Student: The target is the ribosome maturation factor RimP from Novosphingobium aromaticivorans.

Target sequence: MTDIARIIEVVEPEAKALGFDLVRVRYFKGGEIGDEEHTLQIMAERPDTGQLVIEDCAALSRRVSDRFDELEEAGDVLIEDAYRLEVSSPGIDRPLTRAKDFAAWIGHEARVELSELLDNRKRFRGELKGFDAETQAISIEDDGVVFEVPFDLVSNAKLILTDKLIAASRPLDTSGADEILEEQED

Starting minibinder: GRRRSVVLVALGYVAPLLAYLRDLLKRSRAAFERKLEQALASFREDYSSVVTRRFKRMVEEMVREVEQ

Here is the predicted structure of the unmutated complex.
């Protein structure tokens, strides 16, 4: 069984060593390609830009691969199946996965889903109005009503691609979209 | 056997293109559709299917937001 918490524990120091913040780690089968192969998605960003350029993604993939290989040689196999290692920058409609994300994007619209019901409600869509660091409560305005939801209950959240968000998005200086790099291990 | 392959995804140039497409959509649905098809053809030619699908999903969400 694949342990995401353990994978994060291994990956986060590698991202930090390069000056990146880890945004999300997911392990899934199928995904957007719909194939039989498992995907480990590692999403990270530079704190100052909120993005990674392709060279950053390459550097992180090498460090993660090397670390996974080291652990495997020591008998600690994190992922048993064949898989695609995807190293990705966030899109403009980025996931919100850390307490600081909800504070950073106040004034923007988000979709938030909770892991359990809070007063018979599990899903919110609307403007982020605040984040209280002491209570760890997110304020979100949905259809004119402001709700306070605990950060600890958030299971999924992302920004909504509004005109405001698109206008606020900073152009990346990149060499373009990506090449697939394949490493075969026989 | 093959165990791990690598895909790298950097989406930095997408924001200006999305802004352009949004403005076009607000002026003319037909012009937007033509330009989007051109952009998608270029993506399929130049980029991975993962990047192309990520872009398509962002465009679809943008369209929903403009037209609500």
């Amino acid at each position: 069984m694949t342990d995401i918490a353990r994978i994060i524990e291994v990956v986060e120091p590698e991202a930090k060593a390069l000056g990146f913040d880890l945004v999300r780690v997911r392990y899934f089968k199928g995904g957007e390609i719909g194939d039989e192969e498992h995907t480990l998605q590692i999403m990270a960003e530079r704190p100052d830009t909120g993005q990674l350029v392709i060279e950053d993604c390459a550097a992180l993939s090498r460090r993660v691969s090397d670390r996974f290989d080291e652990l495997e040689e020591a008998g600690d196999v994190l992922i048993e199946d064949a898989y695609r290692l995807e190293v990705s920058s966030p899109g403009i409609d980025r996931p919100l996965t850390r307490a600081k994300d909800f504070a950073a994007w106040i004034g923007h619209e988000a979709r938030v889903e909770l892991s359990e019901l809070l007063d018979n409600r599990k899903r919110f869509r609307g403007e982020l109005k605040g984040f209280d660091a002491e209570t760890q409560a997110i304020s979100i305005e949905d259809d004119g009503v402001v709700f306070e939801v605990p950060f600890d209950l958030v299971s999924n959240a992302k920004l909504i691609l509004t005109d405001k968000l698109i206008a606020a998005s900073r152009p990346l200086d990149t060499s373009g979209a990506d090449e697939i790099l394949e490493e075969q291990e026989d | 056997g093959r165990r791990r392959s690598v895909v790298l995804v950097a989406l930095g140039y997408v924001a200006p293109l999305l802004a352009y497409l949004r403005d076009l959509l607000k002026r003319s649905r037909a012009a937007f559709e033509r330009k989007l098809e051109q952009a998608l053809a270029s993506f399929r030619e130049d980029y991975s299917s993962v990047v192309t699908r990520r872009f398509k999903r962002m465009v679809e969400e943008m369209v929903r937001e403009v037209e609500q």

Tutor: Every structure and binding outcome we discuss is computed, and none is measured by experiment.

Student: What does M58->I do? The binder's M58, in its third helix, rests against the target's G91 and I92.

Tutor: Predicted binding is about the same, so the starting design remains the running best. Isoleucine only grazes the target's D93 and L161, while the binder's L18 picks up target L161 and I166, which may compensate.

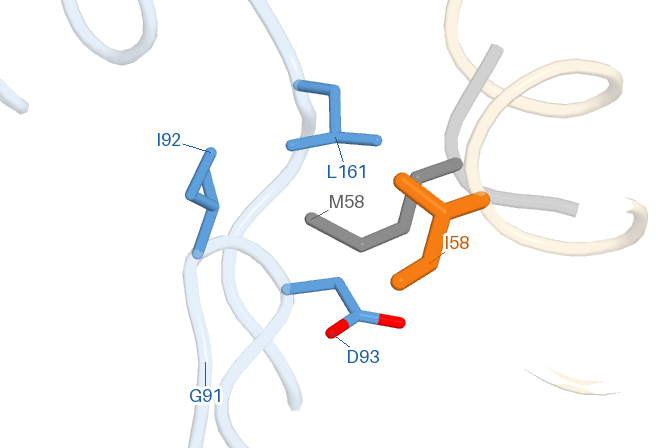
M58->I beside target G91, I92, D93 and L161, with the old side chain gray, the new one orange and target residues blue. In every panel, a dashed line is a polar contact in that particular model; some don't hold up in repeat predictions, and the text doesn't count them.

Student: And G12->E? This glycine in the binder's first helix just brushes the target's Q51, P171 and L172.

Tutor: The variant is predicted to bind better and becomes the running best. Glutamate lies against target Q51 and V53, and the binder's S5 gains a hydrogen bond to target E37. A side chain here probably fills space that glycine leaves empty.

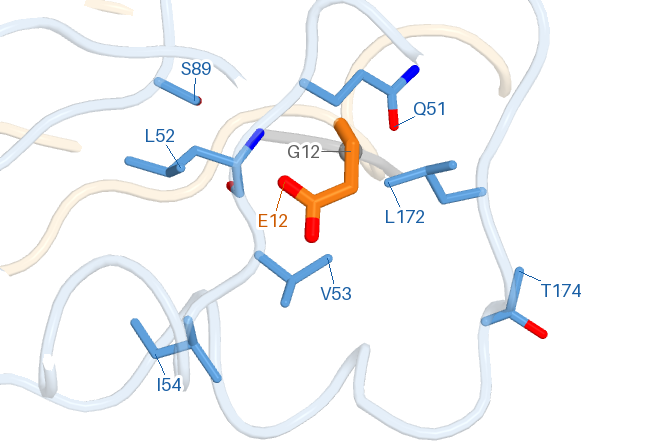
G12->E with target Q51, V53, S89 and L172.

Student: The binder's V6, on its strand, contacts the target's L85. How does V6->K fare?

Tutor: Predicted binding is far weaker, and the model cannot place the binder reliably. Valine suits both a strand and a nonpolar neighbor, so a flexible, charged lysine plausibly undermines the pairing with the target's strand.

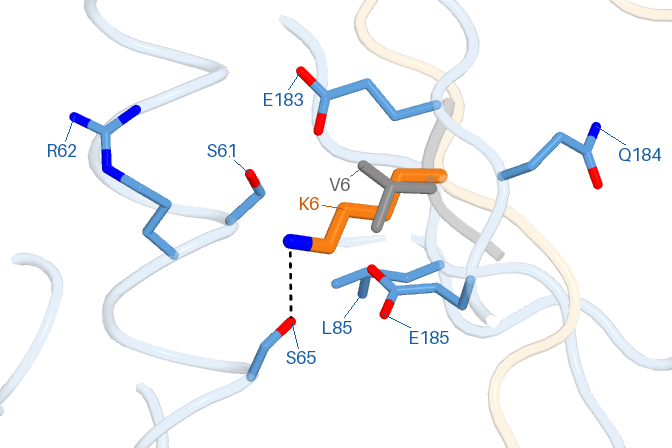
V6->K with target S61, S65 and L85.

Student: What about L8->F? That leucine on the binder's strand nestles against I54, C57 and A58 of a target helix.

Tutor: The calculation strongly disfavors it. Phenylalanine keeps those partners and also reaches target S61, L181 and Q184, so the contacts alone don't explain the loss. The ring may be the wrong shape for the space.

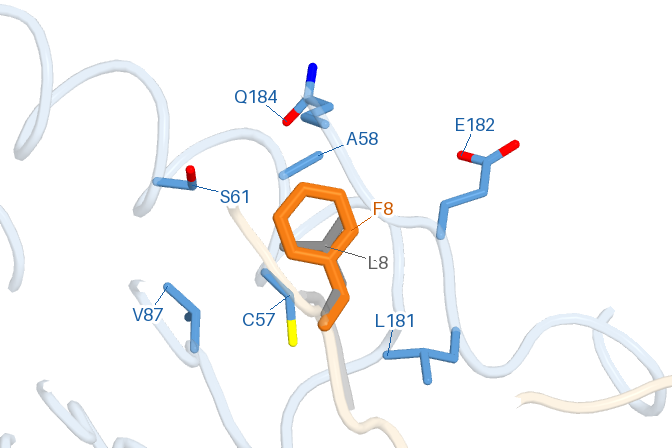
L8->F with target C57, A58, S61, L181 and Q184.

Student: Suppose the same leucine gets smaller, with L8->S.

Tutor: That is expected to hurt badly, and no trustworthy binding arrangement emerges. A small polar serine would leave the nonpolar patch around target I54 uncovered.

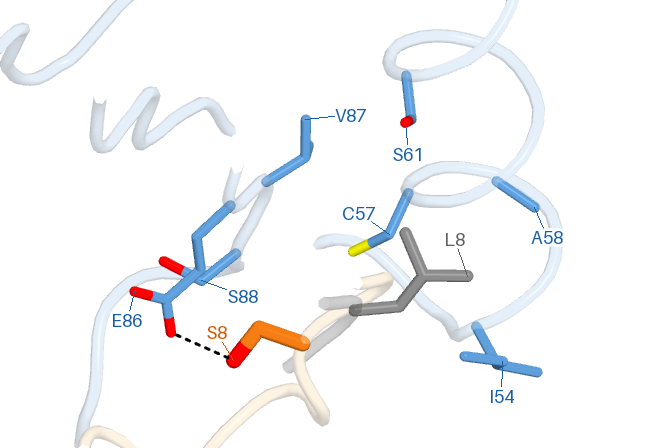
L8->S with target I54, C57 and A58.

Student: And L8->R, facing that same patch?

Tutor: It is predicted to bind far more weakly, with the binder's placement again uncertain. Arginine would bring a charge into nonpolar surroundings. Together, these replacements suggest that the site needs both leucine's shape and its hydrophobicity.

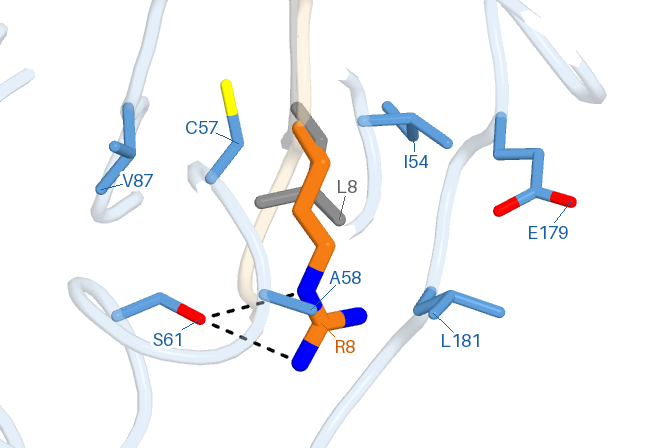
L8->R with target I54, C57, A58 and V87.

Student: P16, in the binder's first helix, touches the target's P171. What happens with P16->Q?

Tutor: Predicted binding hardly changes, and the running best stays. Glutamine still touches P171, but the binder shifts. Its Y20 gains target I180 and L181, while its R54 loses a salt bridge to target E86. Such gains and losses may cancel.

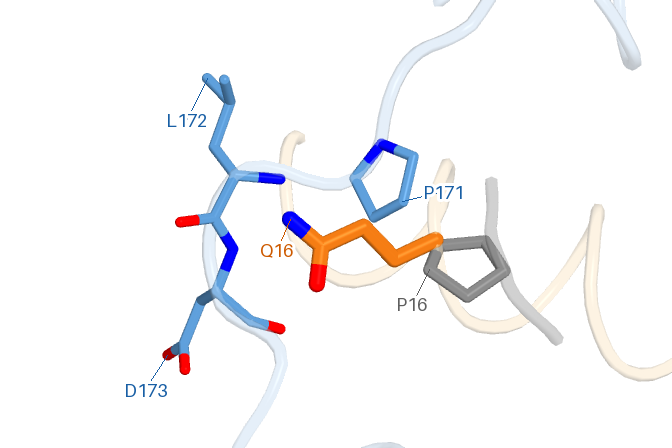
P16->Q with target P171, L172 and D173.

Student: How about R22->K? The binder's R22, farther along that helix, contacts the target's D163 and I166 and hydrogen-bonds to the D163 backbone.

Tutor: The calculation rates it about level, so arginine stays. Lysine forms a salt bridge with D163 and a hydrogen bond to the target's L161 backbone. Either positive side chain seems to suit this acidic neighbor.

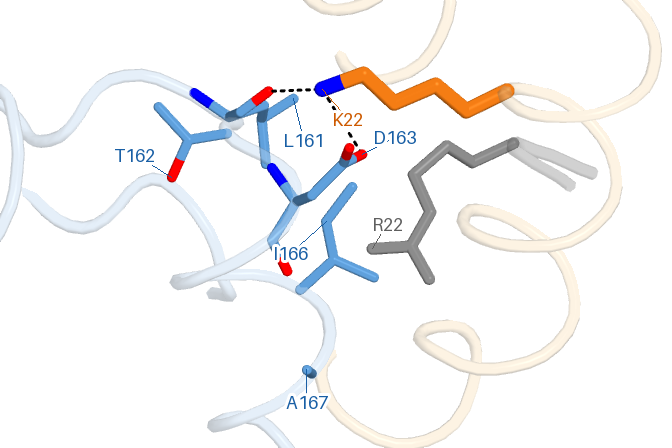
R22->K with target L161, D163 and I166.

Student: The binder's A10, in the loop after the strand, sits against the target's V53 and I54. What does A10->W give?

Tutor: It gives much weaker predicted binding and no dependable model of the complex. Alanine probably fits a tight corner that has no room for tryptophan's large ring system.

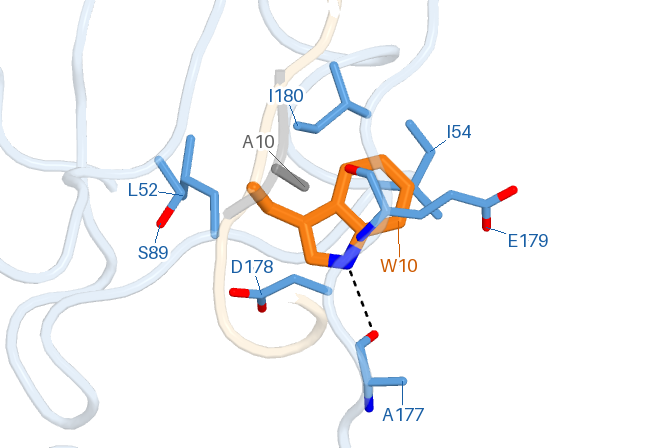
A10->W with target L52, I54 and S89.

Student: What about E12->P, replacing the binder's glutamate that lies against target Q51 and V53?

Tutor: This variant is predicted to bind far worse. Proline makes no consistent target contact, and the binder's A15 and L18 lose target I92 and I166. Glycine also offers little contact yet fares better, so proline's rigid backbone and missing amide hydrogen probably add to the cost.

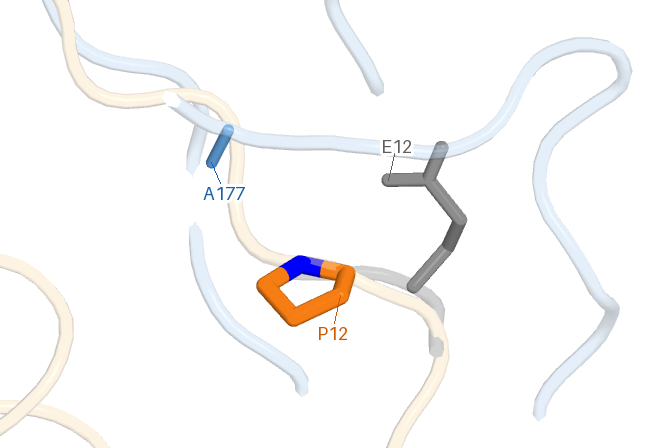
E12->P with target A177, the old binder laid onto the new pose.

Student: On the binder's strand, V9 touches the target's E86 and S88 and forms backbone hydrogen bonds with V87 and S89. How does V9->I do?

Tutor: Predicted binding is stronger, and this is the new running best, with E12 carried along. Isoleucine has the same partners and backbone bonds, so the contacts don't explain the gain. It may fill the space a little more fully while keeping valine's strand-friendly branching.

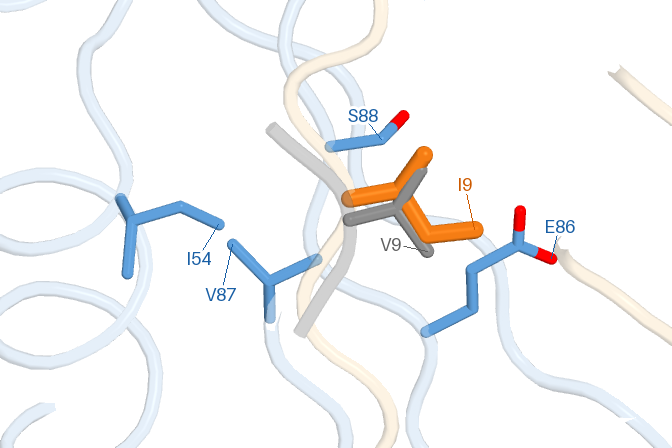
V9->I with target E86, V87 and S88.

Student: And Y13->F? That tyrosine in the binder's first helix meets the target's P171, D173, G176 and E179.

Tutor: The variant is predicted to bind more tightly, so F13 joins I9 and E12 in the running best. The ring settles against target G176 and A177, and the binder's L17 and Y20 gain target I180 and L181, though its V6 loses a backbone bond to target E183. Removing the hydroxyl may let this nonpolar stretch of target lie more snugly along the helix.

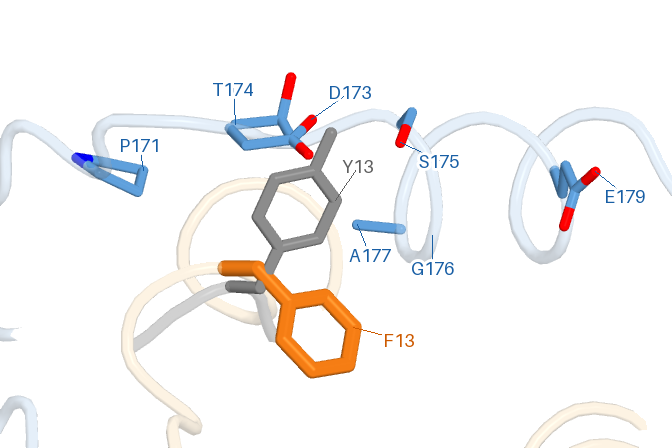
Y13->F with target P171, D173, G176, A177 and E179.

Student: S49, in the binder's third helix, only skims the target's I33. What comes of S49->W?

Tutor: It is expected to make little difference and is not kept. Tryptophan reaches target D35, but the binder's V50 loses target I33 and its R54 loses a salt bridge to target E32. There seems to be room for bulk here without any net benefit.

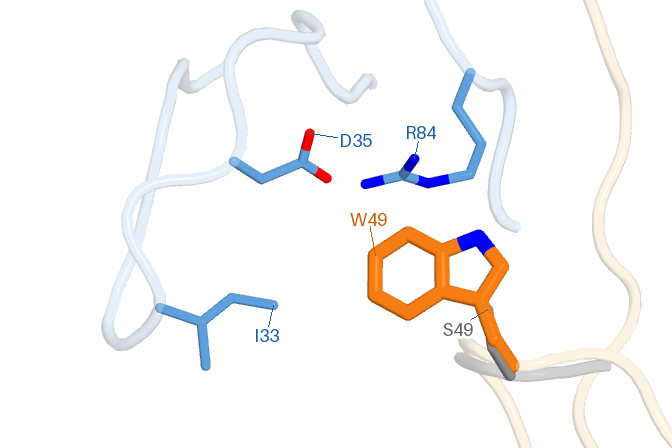
S49->W with target I33, D35 and R84.

Student: The binder's A15, in the first helix, now touches the target's P171. What about A15->E?

Tutor: It is heavily disfavored by the calculation. Glutamate hydrogen-bonds to target Q51 and contacts I92, but the binder shifts, and its E12 loses the hydrogen bonds it has been making to target S89 and the G91 backbone. The longer side chain probably pushes the helix out of its seat.

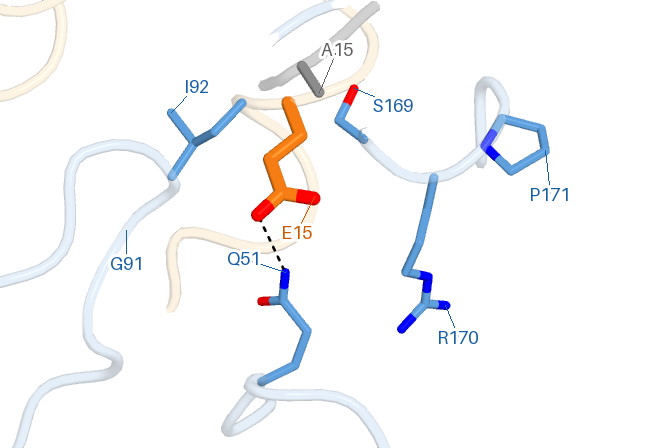
A15->E with target Q51, G91, I92 and P171.

Student: And with A15->Y, an uncharged side chain next to target P171?

Tutor: Predicted binding is far weaker here too. Tyrosine touches target I92, S169 and P171 and hydrogen-bonds to the I92 backbone, while the binder's L18 loses target I166. Both replacements add contacts and fare poorly, which suggests that this position needs to stay small.

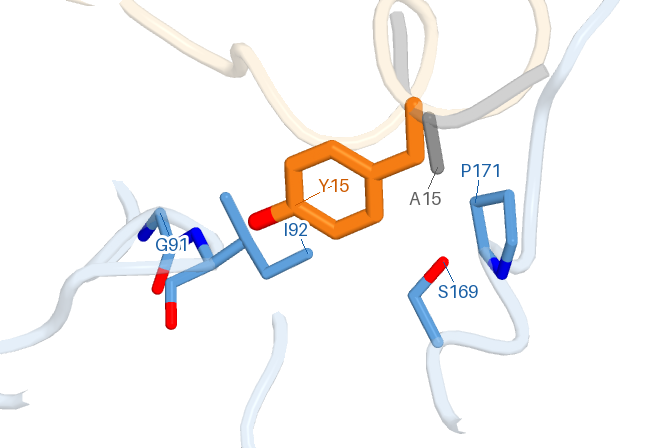
A15->Y with target I92, S169 and P171.

Student: What does V6->P do to the binder's strand, where valine meets target L85?

Tutor: The variant is predicted to bind much worse. Proline makes only glancing contact with target S61 and L85, and the binder's R4 loses its packing against target S65 and L85. Proline likely distorts the strand and, like lysine, fails to reproduce valine's fit.

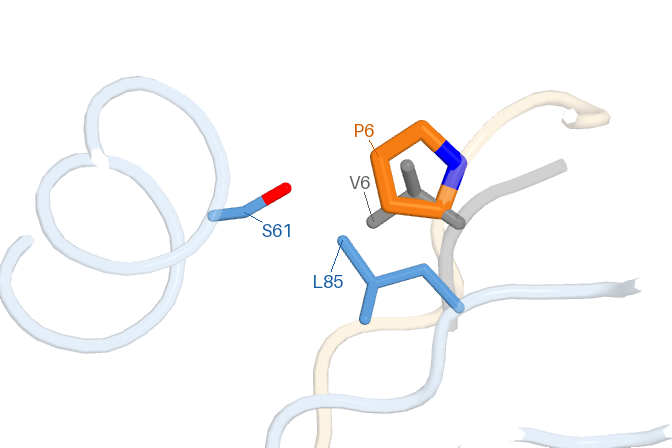
V6->P with target S61 and L85.

Student: And M58->S? In the running best, that methionine leans on the target's I92.

Tutor: This replacement is expected to hurt greatly, and the model finds no convincing placement for the binder. Isoleucine is tolerated in the starting design despite little target contact, so what serine lacks is probably nonpolar bulk, which may also support the binder's own fold.

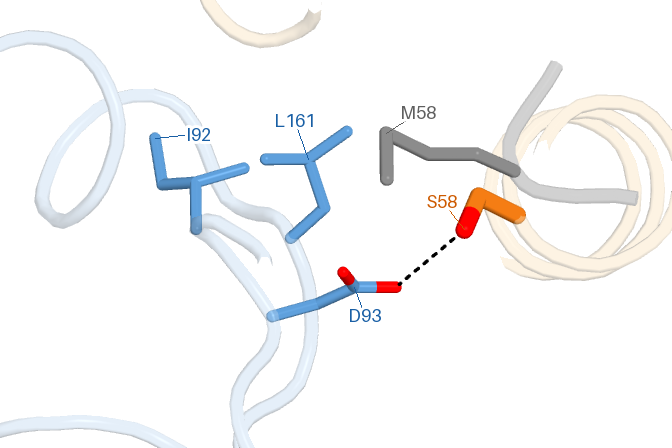
M58->S with target I92, D93 and L161.

Student: Which design is best overall?

Tutor: It is the one carrying V9->I + G12->E + Y13->F. It is predicted to bind far better than the starting design, with a confidently modelled interface.

Final sequence: GRRRSVVLIALEFVAPLLAYLRDLLKRSRAAFERKLEQALASFREDYSSVVTRRFKRMVEEMVREVEQ

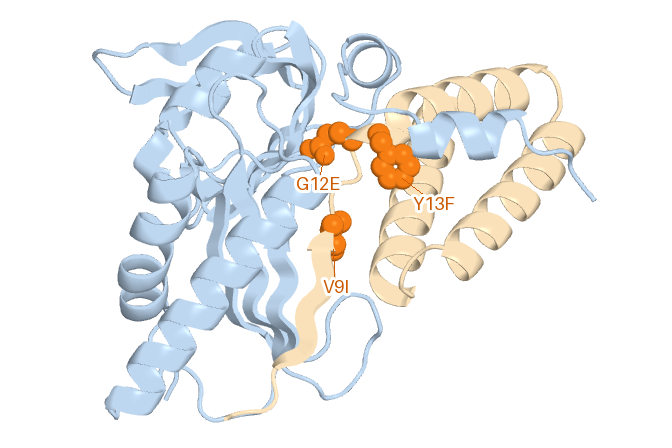
The final complex, with the target pale blue, the binder pale orange and the side chains that differ from the start as orange spheres.

Student: So what does this target want from a binder?

Tutor: The predictions favor a strand, binder residues 3 to 9, whose backbone pairs with the target's Y83, L85, V87 and S89. It does best with valine at 6 against target L85, leucine at 8 against target I54, C57 and A58, and isoleucine at 9. Beyond the strand, they favor small alanines at binder positions 10 and 15, glutamate at 12 near target Q51, S89 and G91, and phenylalanine at 13 against target G176 and A177.

Binder position 58, near target I92, appears to need a sizeable nonpolar side chain, and either arginine or lysine suits 22 beside target D163. Positions 16 and 49 tolerate the replacements tried. The modelled interface also has salt bridges from the binder's R4, R54 and E61 to the target's D69, E86 and K158, respectively, though no variant tests those positions.

The calculation argues against lysine at binder position 6, proline at 6 or 12, an aromatic, small polar or charged residue at 8, larger side chains at 10 or 15, and serine at 58. At the tight positions, it favors a close fit over extra contacts.